The target is a plasmid stabilization protein from an unclassified Devosia.

Target sequence: MKVILTEPAEADLEDIADFIAQDNAARAESFVAEIIERCLSLGEAPERHVVYARVLHQDIRRCPYGAYLIFYAVEGDNVEITRVIHGARDYARIFFPEED

Starting nanobody, numbered sequentially along the chain: QVQLVESGGGLVQAGGSLRLSCAASGRTDGIAISGWFRQAPGKEREFVAVVFWSDGSTDYAHSVKGRFTISRDNAKNTVYLQMNSLKPEDTAVYYCAVNRALGGGRTRAYWGQGTQVTVSS

The predicted pose of the binder on its target:
């Protein structure tokens, strides 16, 4: 299947790169490339990872990569990467936001 | 609406154990993730543990891994945090939170009011 990075996922990858680059610019570049390769691998047997949530009859799945989680869905003939988050750092911001 | 009620907090000696509970009521269909967070005085709220309801998988902050266990009872809509080998550094208000799917790709977070855990000496 074709793998597509959504705009939120691309922004997530930029944020990850910026965070790592504060200490190691070369590692920031190599790590983002590793995550992209993991995302591309989801084009093969994309239903192998657990469903995180079901929204509008669509299963949102998560794929771990180290301390990061890749969230994606199968949409028609495509795998869409919806978010890439650092678990411990990002759980509150992404899944448990506070609004006033 | 989801209401969350934490319980099980209190005063305990270092090395001791406590079990926190978080009971969800109201519109509990669609809960996808439950979590525990804590906030010590003068500090930012920090992540402690999460559990994913679909498969029961979990994740923990490094500072609590091996000592704390998050679990769930789907029939009771309740999430637990078993805290063992407690340290004074674990002293905080512990908050339960859930992420509920609403449809249309939307989700909403709900937070409990918190329960105090105090670990002495």
């Amino acid at each position: 299947m074709k793998v597509i990075l959504t705009e939120p996922a691309e922004a997530d990858l930029e944020d990850i790169a910026d965070f790592i680059a504060q200490d190691n610019a070369a590692r920031a570049e190599s790590f983002v490339a590793e995550i992209i390769e993991r995302c591309l691998s989801l084009g093969e047997a994309p239903e192998r990872h657990v469903v995180y949530a079901r929204v509008l009859h669509q299963d949102i799945r998560r794929c771990p990569y180290g301390a990061y989680l890749i969230f994606y869905a199968v949409e028609g003939d495509n795998v869409e990467i919806t978010r890439v988050i650092h678990g411990a750092r990002d759980y509150a911001r992404i899944f448990f936001p506070e609004e006033d | 609406q989801v209401q969350l009620v934490e319980s099980g907090g209190g005063l305990v000696q270092a090395g001791g154990s406590l079990r926190l509970s978080c009971a969800a009521s109201g519109r509990t269909d669609g809960i996808a993730i439950s979590g525990w967070f804590r906030q010590a005085p003068g500090k930012e709220r920090e992540f402690v543990a999460v559990v994913f309801w679909s498969d029961g998988s979990t994740d923990y902050a490094h500072s609590v891994k091996g000592r704390f266990t998050i679990s769930r009872d789907n029939a009771k809509n309740t999430v637990y945090l078993q805290m063992n080998s407690l340290k004074p550094e674990d002293t905080a208000v512990y908050y339960c939170a859930v992420n509920r799917a609403l449809g249309g790709g939307r989700t909403r977070a709900y937070w409990g009011q918190g329960t105090q855990v105090t670990v002495s000496s």

All structures and outcomes here were computed rather than measured, with each effect on binding judged from how a structure prediction model scored the interface.

## Mutant 1: G103P

In the starting design, which served as the first reference, binder G103 in CDR3 only grazed target V55. G103P made no appreciable difference to the score, and the reference was kept.

The proline brushed target V55 and L56, while binder W111 lost its hydrogen bond to the backbone of target F96. Proline adds a nonpolar ring and restricts a loop, but contact this light apparently brought no net benefit.

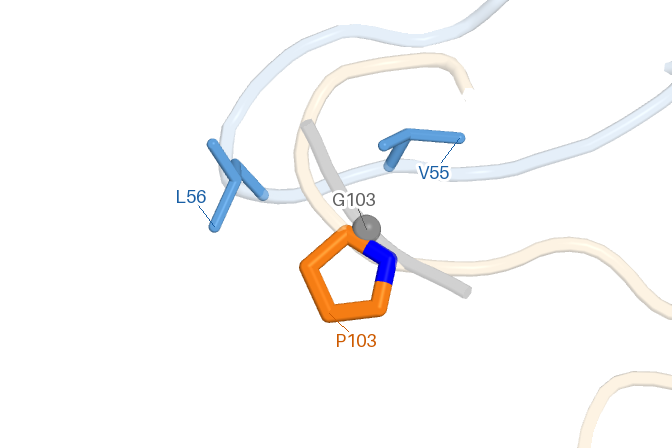
G103P beside target V55 and L56, with the old residue in gray, the new one in orange and target residues in blue. Here and below, any dashes link polar atoms that lie close in one sampled model; the discussion ignores those that don't recur across predictions.

## Mutant 2: S54R/G103P/T107S

Binder S54, in CDR2, hydrogen-bonded to the backbone of target V51. In CDR3, G103 grazed target V55 and T107 had no consistent contact. The triple mutant was superior by the score and became the reference.

Binder R54 lay along target V51, Y52 and A53, although this put its charge near the target's own R54. P103 rested against target V55 and L56, and S107 still had no steady partner. Three contacts disappeared: the salt bridge from binder R45 to target E98, the packing of binder N99 on target F96, and the W111 hydrogen bond. The added packing may have outweighed these losses. Since G103P alone had been neutral, the gain probably needed at least one of the other mutations, but neither was tested separately.

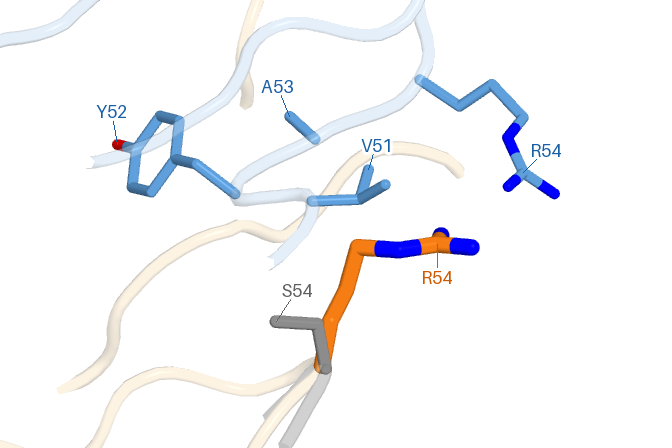
S54R with target V51, Y52, A53 and R54.

## Mutant 3: D55N/L102F/P103L

Binder D55, in CDR2, formed a salt bridge with target R62 and packed against target V50. In CDR3, L102 lightly touched target V55, and P103 lay on V55 and L56. By the score, this combination was far inferior to the reference.

The model could not place the binder reliably, so no new contacts could be read. Asparagine removed the charge that paired with R62, while the other two mutations added bulk to CDR3 and released the proline's constraint. Any of these could have been responsible.

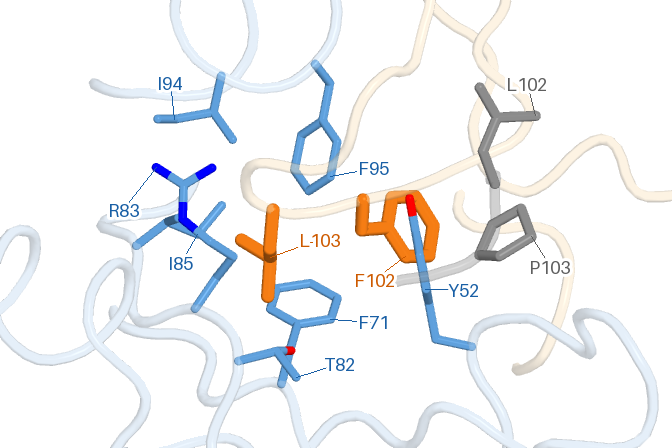
L102F and P103L overlaid on the reference pose, with target Y52, F71, T82, R83, I85, I94 and F95.

## Mutant 4: F52P/D55T/A97F

Binder F52, in CDR2, sat among target Y52, R62, L69 and Y91. D55 contacted target V50 and R62, and A97, at the base of CDR3, lay against target F96. The score marked the mutant as greatly inferior, and it was dropped.

No dependable pose emerged. Proline removed a well-surrounded aromatic ring and could have distorted CDR2, threonine could not keep the salt bridge, and phenylalanine may have been too large for the space next to F96. Their effects could not be separated.

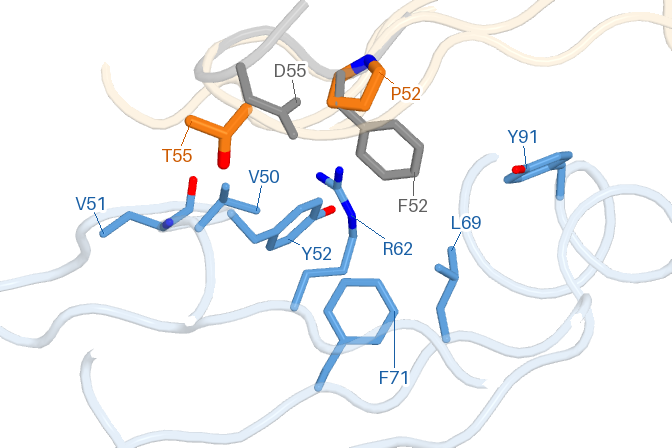
F52P and D55T overlaid on the reference pose, with target V50, V51, Y52, R62, L69, F71 and Y91.

## Mutant 5: D55F

This mutation changed only binder D55, the aspartate that lay on target V50 and paired with target R62. The result was far inferior by the score and was not carried forward.

The binding mode became uncertain. Phenylalanine might suit a valine neighbor, but it is bulky and cannot balance an arginine's charge. Loss of the salt bridge was a likely cause, and may also have contributed in mutants 3 and 4.

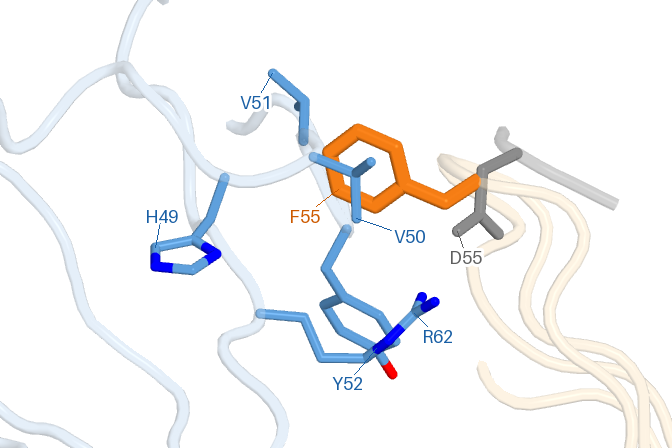
D55F overlaid on the reference pose, with target H49, V50, V51, Y52 and R62.

## Mutant 6: A32V/G35S/S57D

In CDR1, binder A32 packed against target Y52 and G35 just reached target F96. In CDR2, S57 hydrogen-bonded to target R62. Together the mutations proved much inferior by the score, leaving the reference unchanged.

The prediction did not settle on a trustworthy complex. Both CDR1 mutations enlarged small residues facing aromatic rings, which could have caused crowding, while S57D put a second acid near R62. This mutant alone could not show which change mattered.

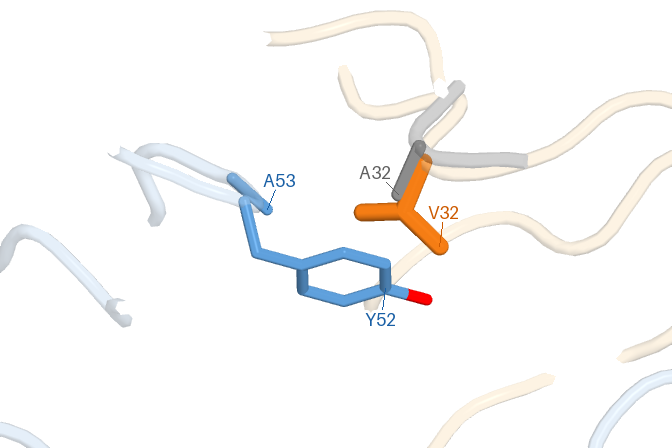
A32V overlaid on the reference pose, with target Y52 and A53.

## Mutant 7: S57D

Here binder S57, the serine hydrogen-bonded to target R62, was replaced on its own. The score rated S57D superior, and it joined the reference.

D57 formed a salt bridge with R62, so the arginine now had two acidic partners, binder D55 and D57. Its guanidinium group can donate hydrogen bonds in several directions, and exchanging a neutral partner for a charged one probably explained the gain. The result also pointed to A32V, G35S or both as the trouble in mutant 6.

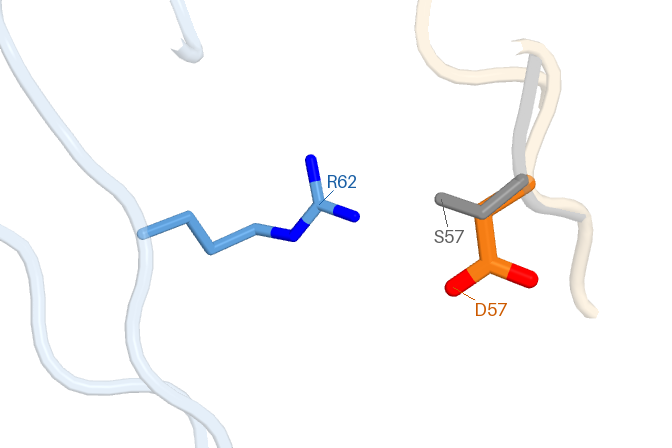
S57D with target R62.

## Mutant 8: L102V

Binder L102, in CDR3, made only glancing contact with target V55. Shortening it to valine gave a design far inferior by the score, which was set aside.

There was no reliable pose, and so slight a contact did not explain so large a drop. Valine branches close to the backbone and may have disturbed the conformation of CDR3.

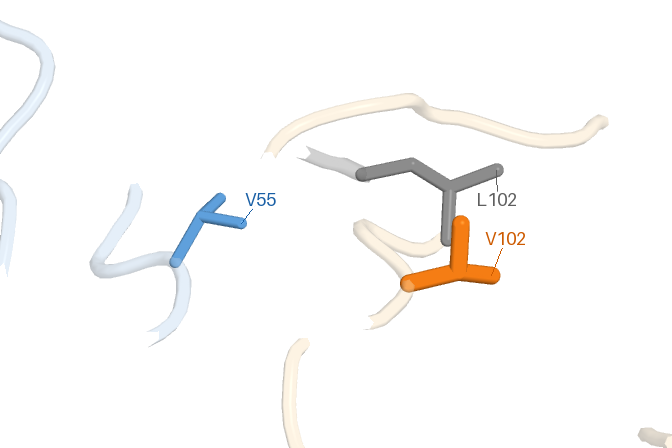
L102V overlaid on the reference pose, with target V55.

## Mutant 9: I33V

Binder I33, in CDR1, reached into a cluster of target aromatics: Y52, Y91, F95 and F96. I33V came out greatly inferior by the score, so isoleucine stayed.

V33 still touched Y52, F95 and F96 but no longer reached Y91, and binder F52 picked up a contact with target F95. With one carbon fewer, valine probably filled the space among the rings less well, although the change in contacts was modest for the size of the effect.

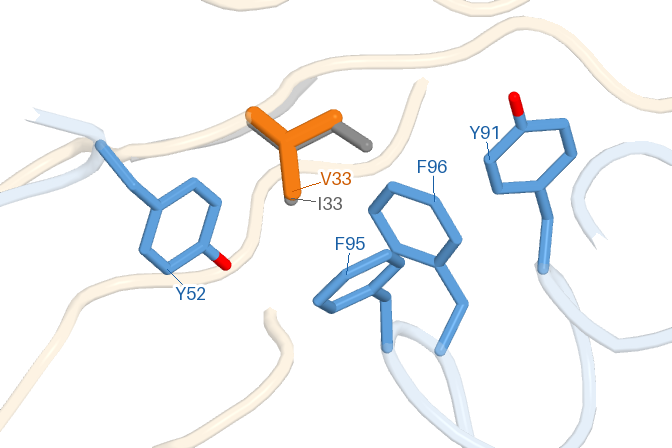
I33V with target Y52, Y91, F95 and F96.

## Mutant 10: D55R

In the current reference, binder D55 shared target R62 with D57. Reversing its charge left the mutant far inferior by the score, and the aspartate was retained.

The model found no convincing placement. Arginine would both remove a salt bridge and bring a positive charge toward R62. Together with D55F, this suggested that position 55 needed a small acidic side chain, and that D57 could not make up for its loss.

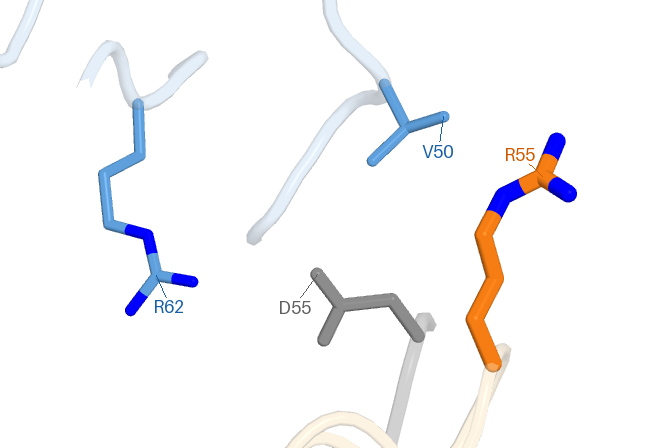
D55R with target V50 and R62.

## Mutant 11: A101P

Binder A101, in CDR3, sat at the edge of contact with target A53 and V55. With proline there, the design was superior by the score and took over as the reference.

P101 packed against target Y52 and A53. Binder N99 traded its hydrogen bond to the backbone of target F95 for one to target Y52, the backbone of binder G105 bonded to target R83, and binder S107 settled against F95. Binder R54 was no longer close to target R54. The proline may have held CDR3 in a shape that fitted this strand and its surroundings better. Binder I33 also lost touch with target Y91, so losing that contact was unlikely to be the whole explanation for I33V.

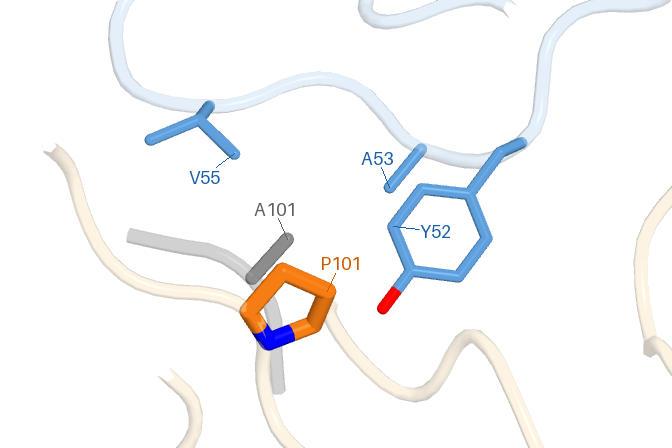
A101P with target Y52, A53 and V55.

## Mutant 12: G35K

Binder G35, at the end of CDR1, was only just in contact with target F96. The lysine mutant ranked as far inferior by the score and was discarded.

Its pose was too uncertain to interpret. A long, charged side chain probably had neither room nor a partner beside the nonpolar ring. Glycine may have been useful simply because it left space for F96.

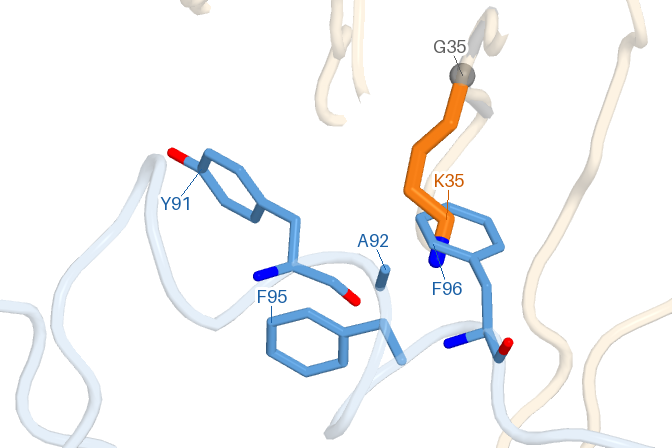
G35K overlaid on the reference pose, with target Y91, A92, F95 and F96.

## Mutant 13: P101L

Binder P101 rested on target Y52 and A53. Judged by the score, leucine was greatly inferior, and the proline remained.

L101 touched only A53. Binder N99 switched its hydrogen bond from target Y52 back to the backbone of F95 and stopped packing on F96. Binder I33 regained target Y91 but lost Y52. Three binder residues had thus let go of Y52. Since proline had outperformed both the smaller alanine and the larger leucine, its compact ring and fixed backbone seemed to matter more than hydrophobic bulk.

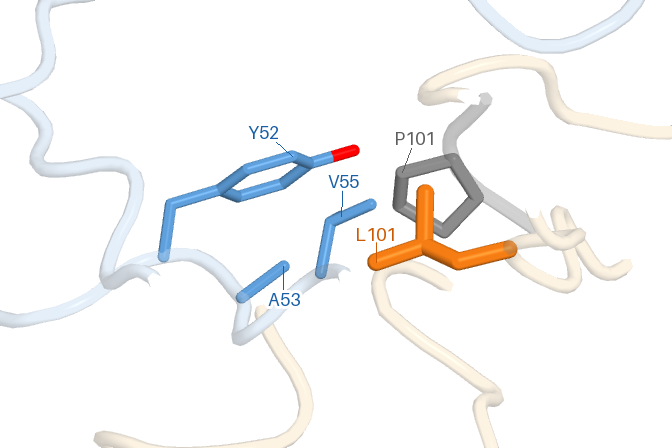
P101L with target Y52, A53 and V55.

## Mutant 14: D57F

Binder D57 supplied the second salt bridge to target R62. D57F was inferior by the score and was not adopted.

F57 still packed on R62. Binder F52 gained contact with target F71, and binder N99 and W111 bonded to the backbones of target F95 and P97, respectively. The hydrogen bonds from N99 to target Y52 and from binder G105 to target R83 were lost. An aromatic ring can lie against arginine, but here that appeared to be worth less than a charge pair. The penalty was smaller than for D55F, consistent with position 57 being the more tolerant of the two.

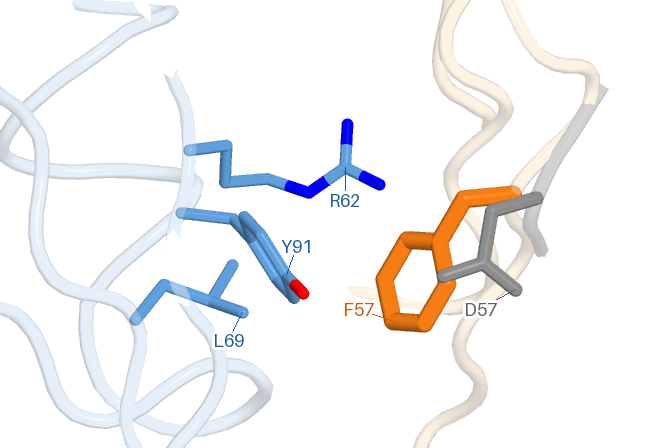
D57F with target R62, L69 and Y91.

## Mutant 15: G35D/A97Y/G105D

Binder G35 grazed target F96, A97 packed against the same ring, and the backbone of G105 in CDR3 hydrogen-bonded to target R83. The score placed this mutant as far inferior, and the reference stood.

No pose could be assigned with confidence. An aspartate near R83 was chemically plausible, but it came with a new charge and a large ring beside F96. Crowding there would fit the earlier mutants that enlarged positions 35 or 97, though the effect of G105D itself remained unknown.

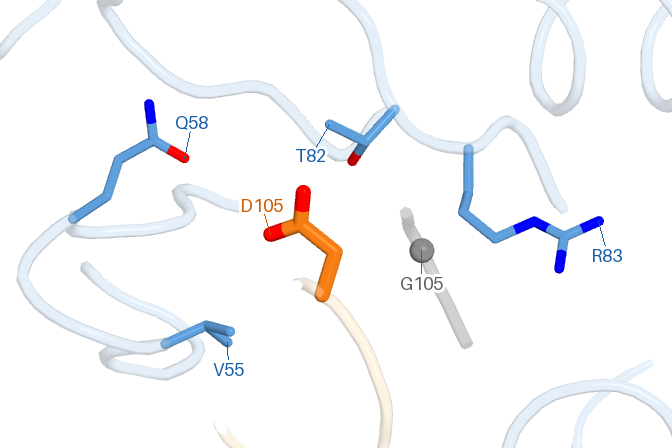
G105D overlaid on the reference pose, with target V55, Q58, T82 and R83.

## Mutant 16: D59T

Binder D59, in CDR2, both packed against target Y91 and hydrogen-bonded to it. Threonine was inferior by the score, so D59 was kept.

T59 preserved the packing but not the hydrogen bond. A carboxylate is a good acceptor for a tyrosine hydroxyl, and threonine's shorter polar reach probably could not reproduce that geometry.

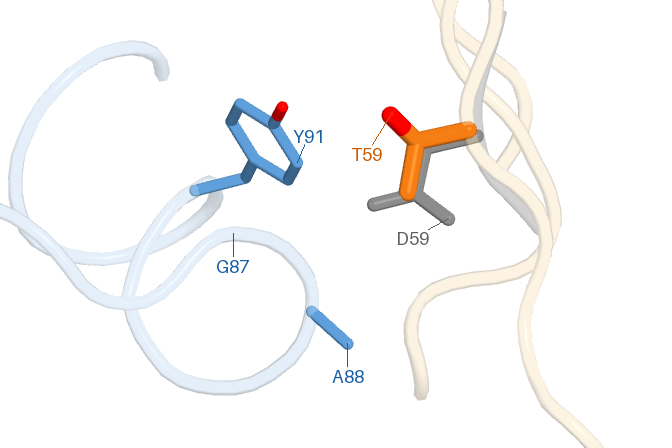
D59T with target G87, A88 and Y91.

## What the predictions favored

The best design was mutant 11, which carried S54R/S57D/A101P/G103P/T107S. It was far superior to the start by the score, although its predicted interface was only moderately confident.

Final sequence: QVQLVESGGGLVQAGGSLRLSCAASGRTDGIAISGWFRQAPGKEREFVAVVFWRDGDTDYAHSVKGRFTISRDNAKNTVYLQMNSLKPEDTAVYYCAVNRPLPGGRSRAYWGQGTQVTVSS

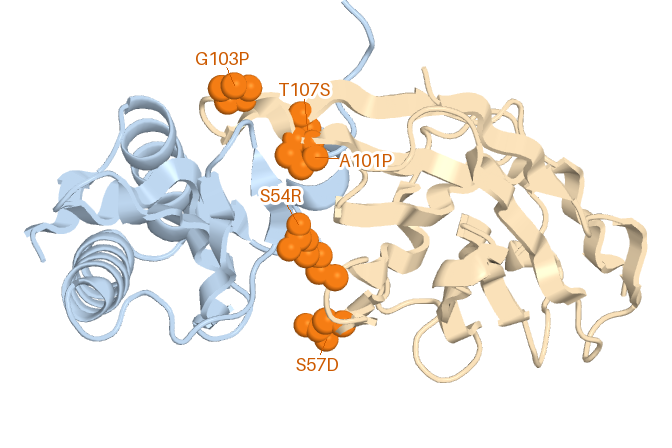
The final complex, with the target in pale blue, the binder in pale orange and the side chains that differ from the start as orange spheres.

The predictions favored a close nonpolar fit around target Y52, Y91, F95 and F96. Binder I33 was preferred to valine among these rings, with F37, F47, V50, F52, A109 and W111 supplying further packing around the patch. Small residues appeared to suit binder positions 32, 35 and 97, although only position 35 was tested alone.

The preferred polar partners were acidic: binder D55 and D57 for target R62, and binder D59 for target Y91. Along the target stretch from V51 to L56, the model favored proline at binder position 101, which lay on Y52 and A53 and was accompanied by hydrogen bonds from N99 to Y52 and from G105 to R83. Binder R54 and P103 also packed on this stretch, but their individual value was not established.

For predicted binding, the changes to avoid were removing or reversing the negative charges at R62, giving up the hydrogen bond to Y91, and adding bulk or charge beside F96. Even conservative trimming of binder I33 or L102 was strongly disfavored, despite how little of the target L102 touched.